The target was protoporphyrinogen oxidase from the Terrabacteria group.

Target sequence: MSHYFINDESLKDELKKISVNIKNQKYEFLTNSGVFSKEGLDFGSRLLIETIKNDNFSRIADVGCGYGPIGIVLAKENPESTVWMYDINERAIKLAETNAELNQVKNVKIKENDALDNVKEKFDLVVTNPPIRAGKKIVFKIYEQAYERLEENGSFYCVIQKKQGAPSSFEKLSELFSTCEIVAKLKGYWIIFAKK

Starting minibinder sequence: NEELKKQIEITTGIIRTYRAQLEALQAQIDAALERKDEVEASDEGSDEEKQAEIEALAKLVVALVDAYLYVQSLWEAAVKRKRELIAALQ

The predicted pose of the binder on its target:
């Protein structure tokens, strides 16, 4: 009996291809079994993408990019820009690279990186759906490094659930940035906008 | 029931074969992405030669993903079949 339940019935990564429409553009993404969304793109990432106002951004950073939905959409919407996409997880980076190819997006630079450690580039936009499960210390590190890497008058957007510390994120970002606003609240998600 | 136990062992072998194929396909996807990075960083070749290889690697990645998803569907069906056989044994 016990030898019939060996590990051959599981995969390291069970991949799923999801299809989503965003602003009348179709995207296809590979996700793994560790990123569950029955409806495709998670709500926070979609809300963030739909809330960012176009301001002719040229140098964009997506910090904690995961399998790449935010960065890839921004790259497709801003073909004249360069979008840097960072994540500490090597498997996420490989998925993001694969997803850039699946969506025929070429204006991305996808790199395995701990937040923005040792990043020398400056940006006019930084976005993040940060890794809340990594803890407040890591999330606030992302905010501080984003502030430092932004050009003067550069823009920052993030998405945080209220239950996962959105009020404390708003407080921290208000301390760092000269302008900080909550620009959307929907289904417990906050989109926070800040300007350097 | 000896016939059910034999079918369970056969199906287990099939599952192992698909798993090995998926691992090989993943390794090929990883290698194609790594090669793409190498070409982009290289000083060798003309811009036209580099772009041609990058485009070929992009198409290869897409094809390997399609193959991976197909084999994964076969693996899923075999796992489901094995579970049905185990349930019938009990």
């Amino acid at each position: 009996m016990s030898h019939y339940f060996i590990n051959d019935e599981s995969l390291k990564d069970e991949l799923k291809k999801i299809s989503v429409n965003i602003k009348n553009q179709k995207y296809e993404f590979l996700t793994n079994s560790g990123v569950f969304s029955k409806e495709g793109l998670d709500f926070g990432s979609r809300l963030l993408i739909e809330t960012i106002k176009n301001d002719n951004f040229s140098r964009i950073a997506d910090v904690g990019c995961g399998y790449g939905p935010i960065g890839i959409v921004l790259a497709k919407e801003n073909p004249e820009s360069t979008v840097w996409m960072y994540d500490i997880n090597e498997r996420a980076i490989k998925l993001a690279e694969t997803n850039a190819e699946l969506n025929q997006v070429k204006n991305v630079k996808i790199k395995e990186n701990d937040a923005l450690d040792n990043v020398k580039e400056k940006f006019d936009l930084v976005v993040t759906n940060p890794p809340i499960r990594a803890g407040k210390k890591i999330v606030f590190k992302i905010y501080e490094q984003a502030y430092e890497r932004l050009e003067e008058n550069g823009s920052f957007y993030c998405v945080i659930q209220k239950k996962q510390g959105a009020p404390s994120s708003f407080e921290k970002l208000s301390e760092l940035f000269s302008t900080c606003e909550i620009v959307a609240k929907l289904k417990g998600y906050w989109i926070i906008f800040a300007k350097k | 029931n000896e016939e059910l136990k034999k079918q369970i062992e056969i199906t287990t072998g099939i599952i192992r074969t698909y798993r090995a194929q998926l691992e090989a396909l993943q390794a090929q996807i990883d290698a194609a992405l790594e090669r793409k990075d190498e070409v982009e960083a290289s000083d060798e070749g003309s811009d036209e030669e580099k772009q041609a290889e990058i485009e070929a690697l992009a198409k290869l990645v897409v094809a390997l993903v399609d193959a991976y998803l197909y084999v994964q569907s076969l693996w899923e069906a075999a796992v489901k079949r094995k579970r049905e056989l185990i349930a019938a044994l009990q």

All structures and effects described here were predicted by computation, and none was measured in an experiment.

The first variant carried Leu69Ala, in the binder's second helix, and its predicted affinity was far lower than that of the starting design. Leu69 had rested against the target's Leu15, Lys17 and Leu30. With alanine, the binder could not be placed reliably on the target. The short side chain probably left this largely nonpolar patch uncovered. The starting design remained the current lead.

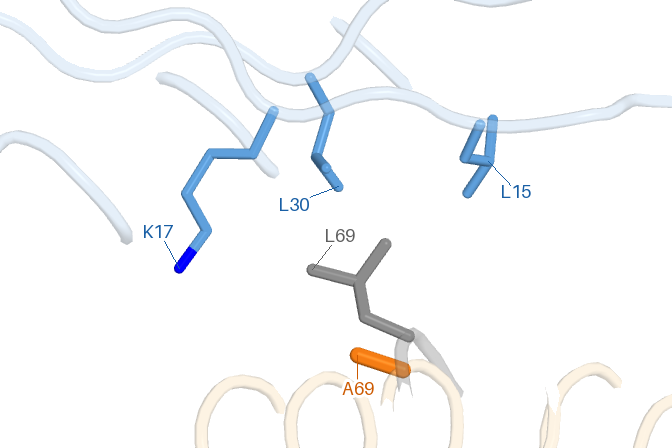
Leu69Ala overlaid on the earlier design's pose, with the old side chain in gray, the new one in orange, and target Leu15, Lys17 and Leu30 in blue. Each close-up shows one of several predicted models, with close polar atoms joined by dashes; the text goes by what most predictions agree on, which may be fewer bonds.

Gln26Ile, in the first helix, was expected to help. The glutamine had only grazed target Leu15, while the isoleucine lightly reached both Asp13 and Leu15 in the same target loop. Elsewhere, binder Lys82 stopped packing against target Glu9. A nonpolar side chain may be a better neighbor for Leu15, although such light contacts give limited support to that reading. This variant became the current lead.

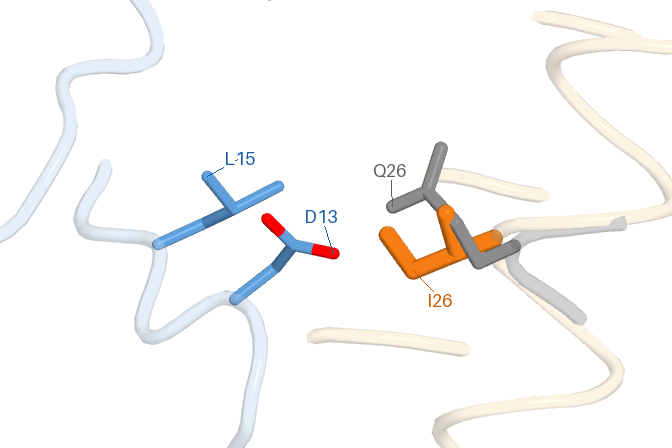
Gln26Ile beside target Asp13 and Leu15.

Leu69Arg lowered predicted affinity sharply and was dropped. In the current lead, the leucine lay against target Lys17 and Leu30, whereas the arginine variant had no dependable binding arrangement. Arginine would bring a positive charge next to both a lysine and a hydrocarbon side chain, a likely mismatch with each.

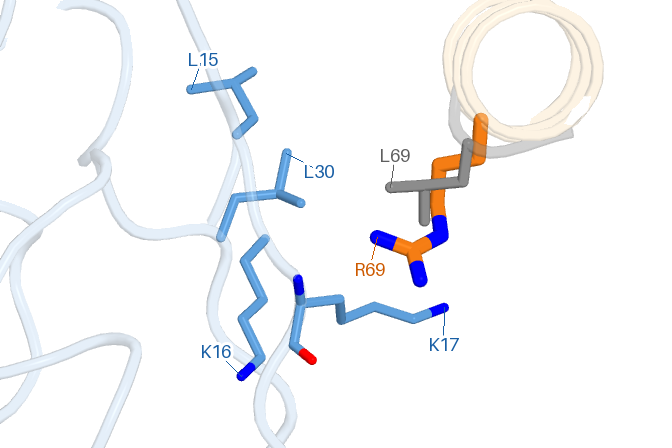
Leu69Arg overlaid on the earlier design's pose, with target Leu15, Lys16, Lys17 and Leu30.

With Leu4Asp, predicted affinity was essentially unchanged. This position, near the beginning of the first helix, made no lasting contact with the target as either leucine or aspartate, which probably explains why so large a change in chemistry mattered so little. The mutation was not carried forward.

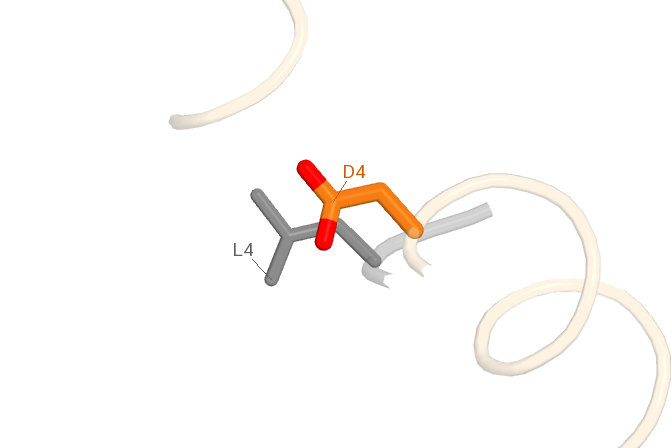
Leu4Asp, with no target residue near enough to be drawn.

The next variant, Leu33Arg in the first helix, was expected to hurt. Leu33 had packed against target Glu97. The arginine lay along target Lys94 and Glu97, formed a salt bridge with Glu97 and hydrogen-bonded to Thr98, and binder Asp30 gained a salt bridge to target Lys94. On the second helix, however, binder Val61 lost its packing with target Glu101, as did binder Val65 with target Leu102. Those losses may have outweighed the new polar contacts, which must compete with water. Leu33 was kept.

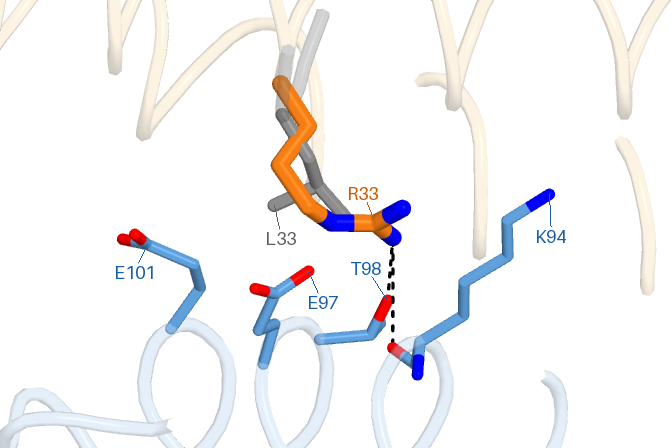
Leu33Arg with target Lys94, Glu97, Thr98 and Glu101.

Asp30Thr, a turn earlier in the same helix, gave lower predicted affinity. Both side chains only brushed target Lys94, and binder Lys82 regained its packing with target Glu9, so the contacts did not explain the drop. One possibility is that the aspartate's negative charge attracted the lysine even without close contact. The current lead stayed as it was.

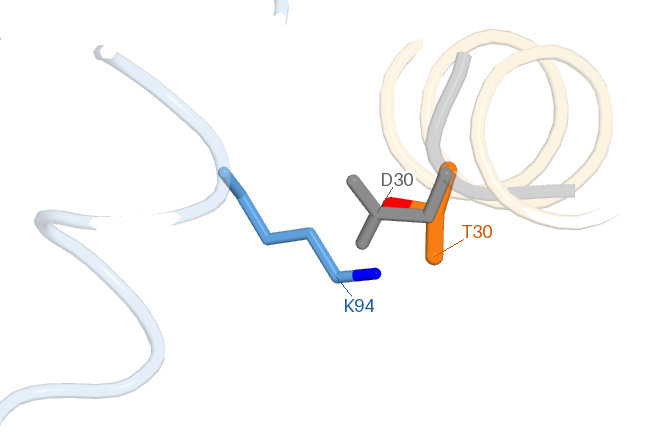
Asp30Thr next to target Lys94.

Predicted affinity was higher with Ala58Gly, in the second helix. Alanine and glycine each made only marginal contact with target Glu101, and no other contact changed. Glycine usually destabilizes a helix, and the interface offered no clear reason for the gain. The variant became the current lead, now carrying Gln26Ile and Ala58Gly.

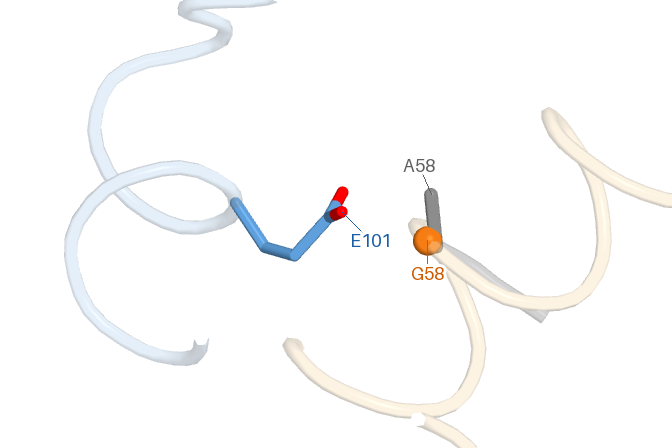
Ala58Gly next to target Glu101.

Leu69Phe was expected to hurt badly. The ring kept the leucine's contacts with target Lys17 and Leu30 and also reached Lys16, while binder Arg19 and Tyr68 gained hydrogen bonds to the target backbone at Asp8 and Leu15, respectively. Against this, packing was lost between binder Arg16 and target Asp8 and between binder Val62 and target Leu102, along with the salt bridge from binder Glu34 to target Lys94. Such scattered changes suggested that the bulkier ring shifted how the binder sat. Leucine was retained, apparently offering a fit that alanine, arginine and phenylalanine could not match.

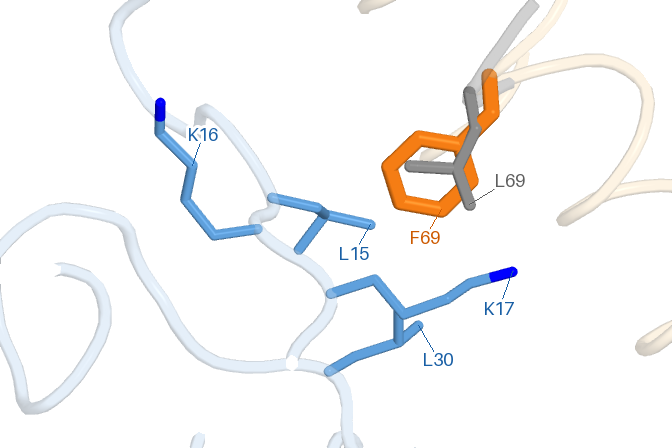
Leu69Phe among target Leu15, Lys16, Lys17 and Leu30.

Ile29His, in the first helix, raised predicted affinity. Where the isoleucine had scarcely reached target Thr98, the histidine formed a hydrogen bond with it. Binder Leu33 also gained packing with target Lys94, though binder Lys36 and Val61 lost theirs with target Glu101. Histidine can donate or accept a hydrogen bond, and giving the threonine a polar partner plausibly accounted for the gain. The mutation joined the current lead.

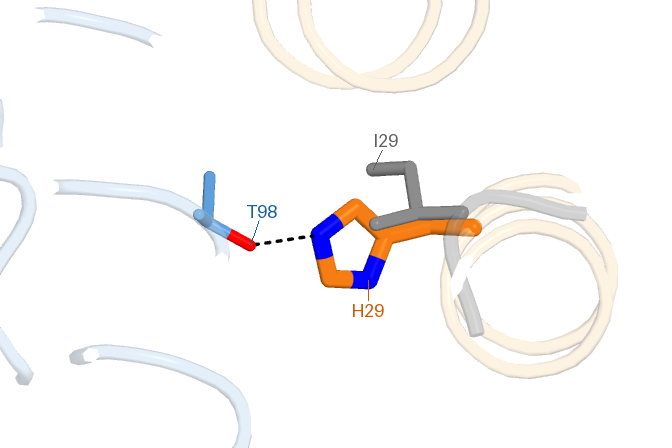
Ile29His beside target Thr98.

Gln72His, in the second helix, was expected to help as well. The glutamine had touched target Leu11 and Glu14 and hydrogen-bonded to the backbone of Leu15. The histidine concentrated on Glu14, lying against it and forming a hydrogen bond. Binder Tyr68 took over the bond to the target's Leu15 backbone, and new packing appeared between binder Arg19 and target Leu11 and between binder His29 and target Thr98.

In exchange, binder Arg19 lost its hydrogen bond to the backbone of target Ser10, binder Asp66 its salt bridge with target Lys17, and binder Leu69 its contact with target Leu15. The benefit may have come from pairing histidine with an acidic side chain, from the wider rearrangement, or from both. This variant became the current lead.

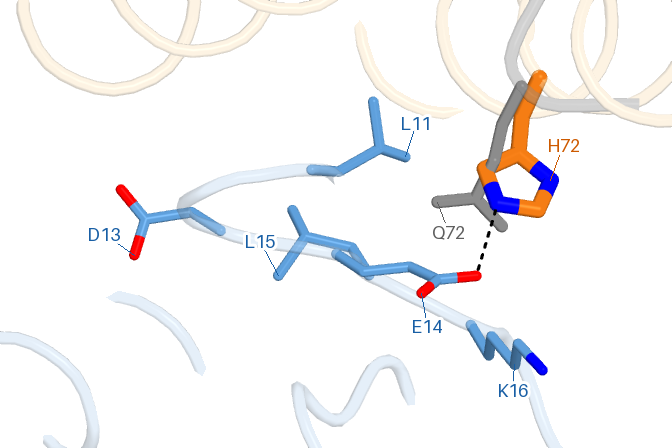
Gln72His with target Leu11, Asp13, Glu14, Leu15 and Lys16.

Predicted affinity fell steeply with Lys36Ile, late in the first helix. The lysine had formed a salt bridge with Glu101 on the target's helix, a residue the isoleucine hardly reached. No other contact changed, so the likely cause was the loss of a long, positively charged partner for that glutamate. Lys36 was kept.

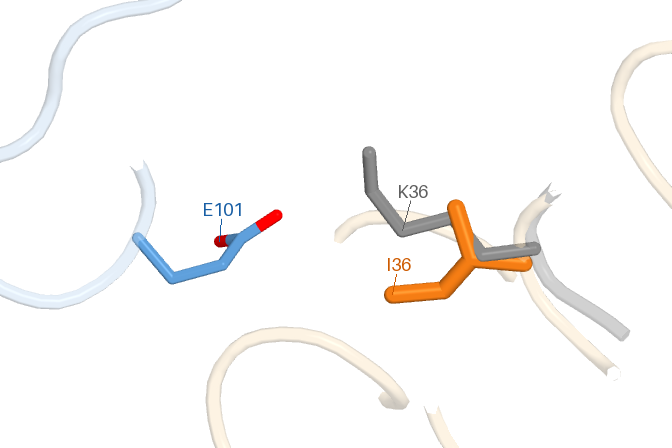
Lys36Ile beside target Glu101.

Glu34Val, in the same helix, was expected to make little difference. The glutamate had formed a salt bridge with target Lys94 but also sat near the negative charge of target Glu90. Valine kept only a faint contact with Lys94. Removing an attraction and a repulsion together may have left the balance about even, and the mutation was not adopted.

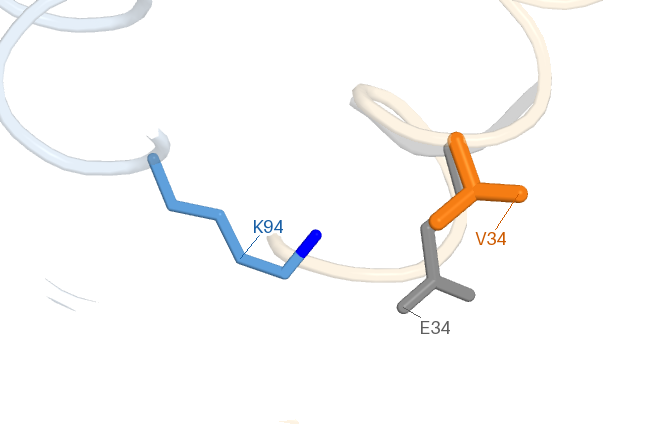
Glu34Val beside target Lys94.

Arg16Met, earlier in the first helix, left predicted affinity about level with the current lead. Arginine had both packed against target Asp8 and formed a salt bridge with it, whereas methionine merely skimmed it. The charge pair at this target loop seemed to contribute little, perhaps because water screened it. Arg16 stayed.

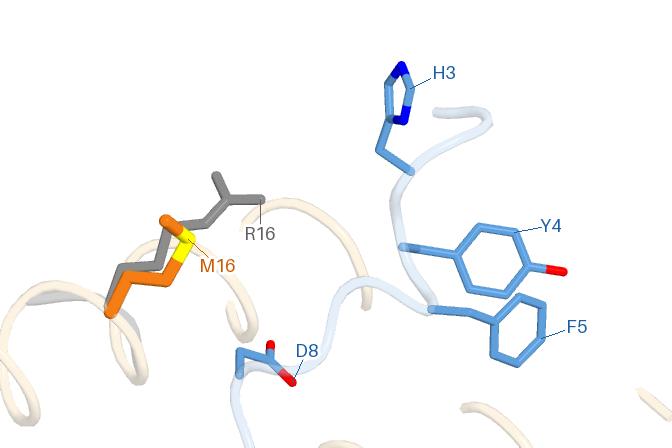
Arg16Met with target His3, Tyr4, Phe5 and Asp8.

Arg16Lys was likewise expected to be neutral and was not retained. Lysine preserved the positive charge and the packing against target Asp8, but not the salt bridge. Together with the methionine variant, this suggested that the bridge was dispensable.

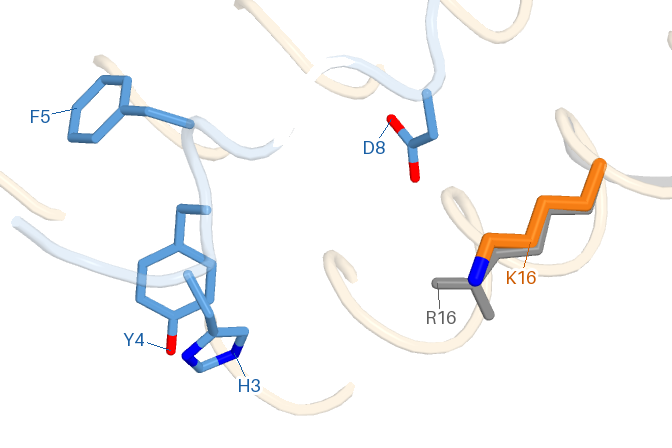
Arg16Lys with target His3, Tyr4, Phe5 and Asp8.

The variant with Val62Tyr, in the second helix, had much lower predicted affinity. Valine had nestled against target Glu101 and Leu102. Tyrosine kept only the Leu102 contact, and farther along the helix binder Trp75 lost its packing with target Ser10. The large ring probably did not fit the space that valine filled and disturbed the seating of the helix. The current lead was unchanged.

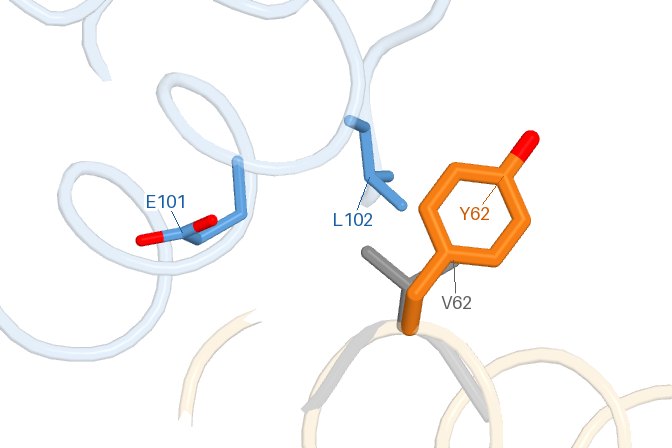
Val62Tyr with target Glu101 and Leu102.

Val65Phe, a turn farther on, was expected to hurt severely. Valine had sat against Leu30 in a target strand, and with phenylalanine no trustworthy bound arrangement emerged. There were therefore no new contacts to interpret, but crowding by the larger side chain was a reasonable explanation. Val65 was kept.

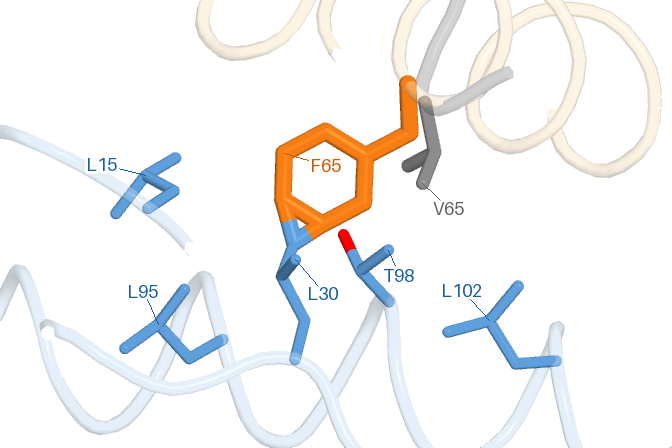
Val65Phe overlaid on the earlier design's pose, with target Leu15, Leu30, Leu95, Thr98 and Leu102.

Ile15Val, in the first helix, made no appreciable difference to predicted affinity. Shortening the side chain by one carbon reduced its packing against target Asp8 to a glancing touch. As at binder position 16, close contact with this aspartate appeared to matter little. The mutation was not carried forward.

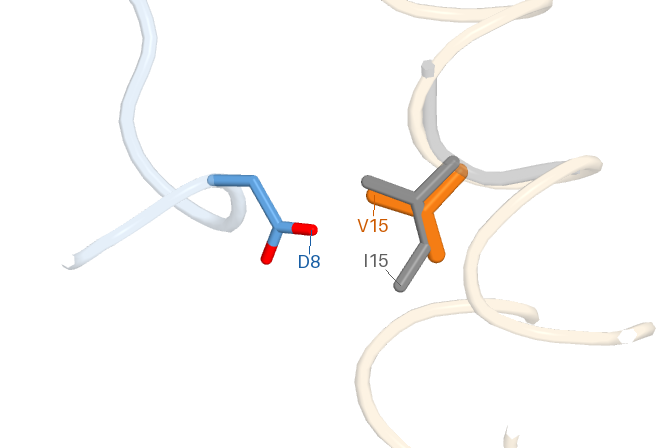
Ile15Val beside target Asp8.

The best design overall combined Gln26Ile, Ile29His, Ala58Gly and Gln72His. Its predicted affinity was far higher than that of the starting design, and its interface was modelled with confidence.

Final sequence: NEELKKQIEITTGIIRTYRAQLEALIAQHDAALERKDEVEASDEGSDEEKQAEIEALGKLVVALVDAYLYVHSLWEAAVKRKRELIAALQ

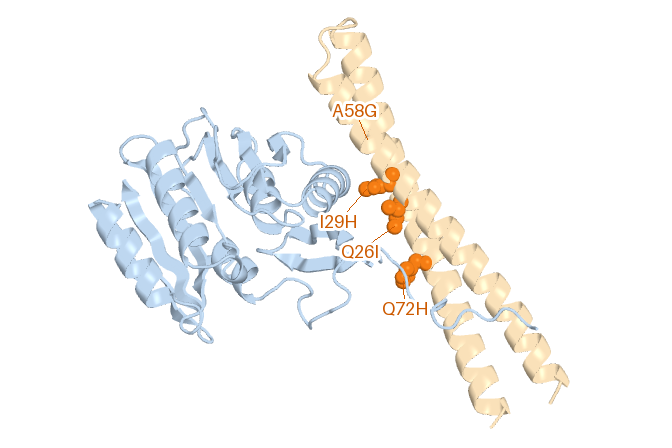
The whole final complex, with the target in pale blue, the binder in pale orange, and the side chains that differ from the start as orange spheres.

Taken together, the predictions favored closely fitted aliphatic side chains on the binder's second helix: Val62 against target Glu101 and Leu102, Val65 against target Leu30, and Leu69 against target Lys17. Along the target's helix, they favored a positive charge at binder position 36 for target Glu101, a hydrogen-bonding histidine at 29 for target Thr98, and leucine over arginine at 33. Aspartate was preferred to threonine at binder position 30, where it formed a salt bridge with target Arg91 in the final model.

At the target's loop, the favored binder residues were a nonpolar Ile26 against target Asp13 and Leu15, and His72 hydrogen-bonded to target Glu14. Binder Arg19, Leu22, Tyr68 and Trp75 also lined this loop, but they were never varied, so their importance remained unknown. Glycine was favored at binder position 58 for no evident reason, while positions 4, 15, 16 and 34 tolerated the mutations tried.

The predictions argued most strongly against aromatic rings at binder positions 62, 65 and 69, a very small or positively charged residue at 69, and loss of the lysine at 36. They also gave reason to avoid adding polar contacts at the expense of the second helix's packing against target Leu102.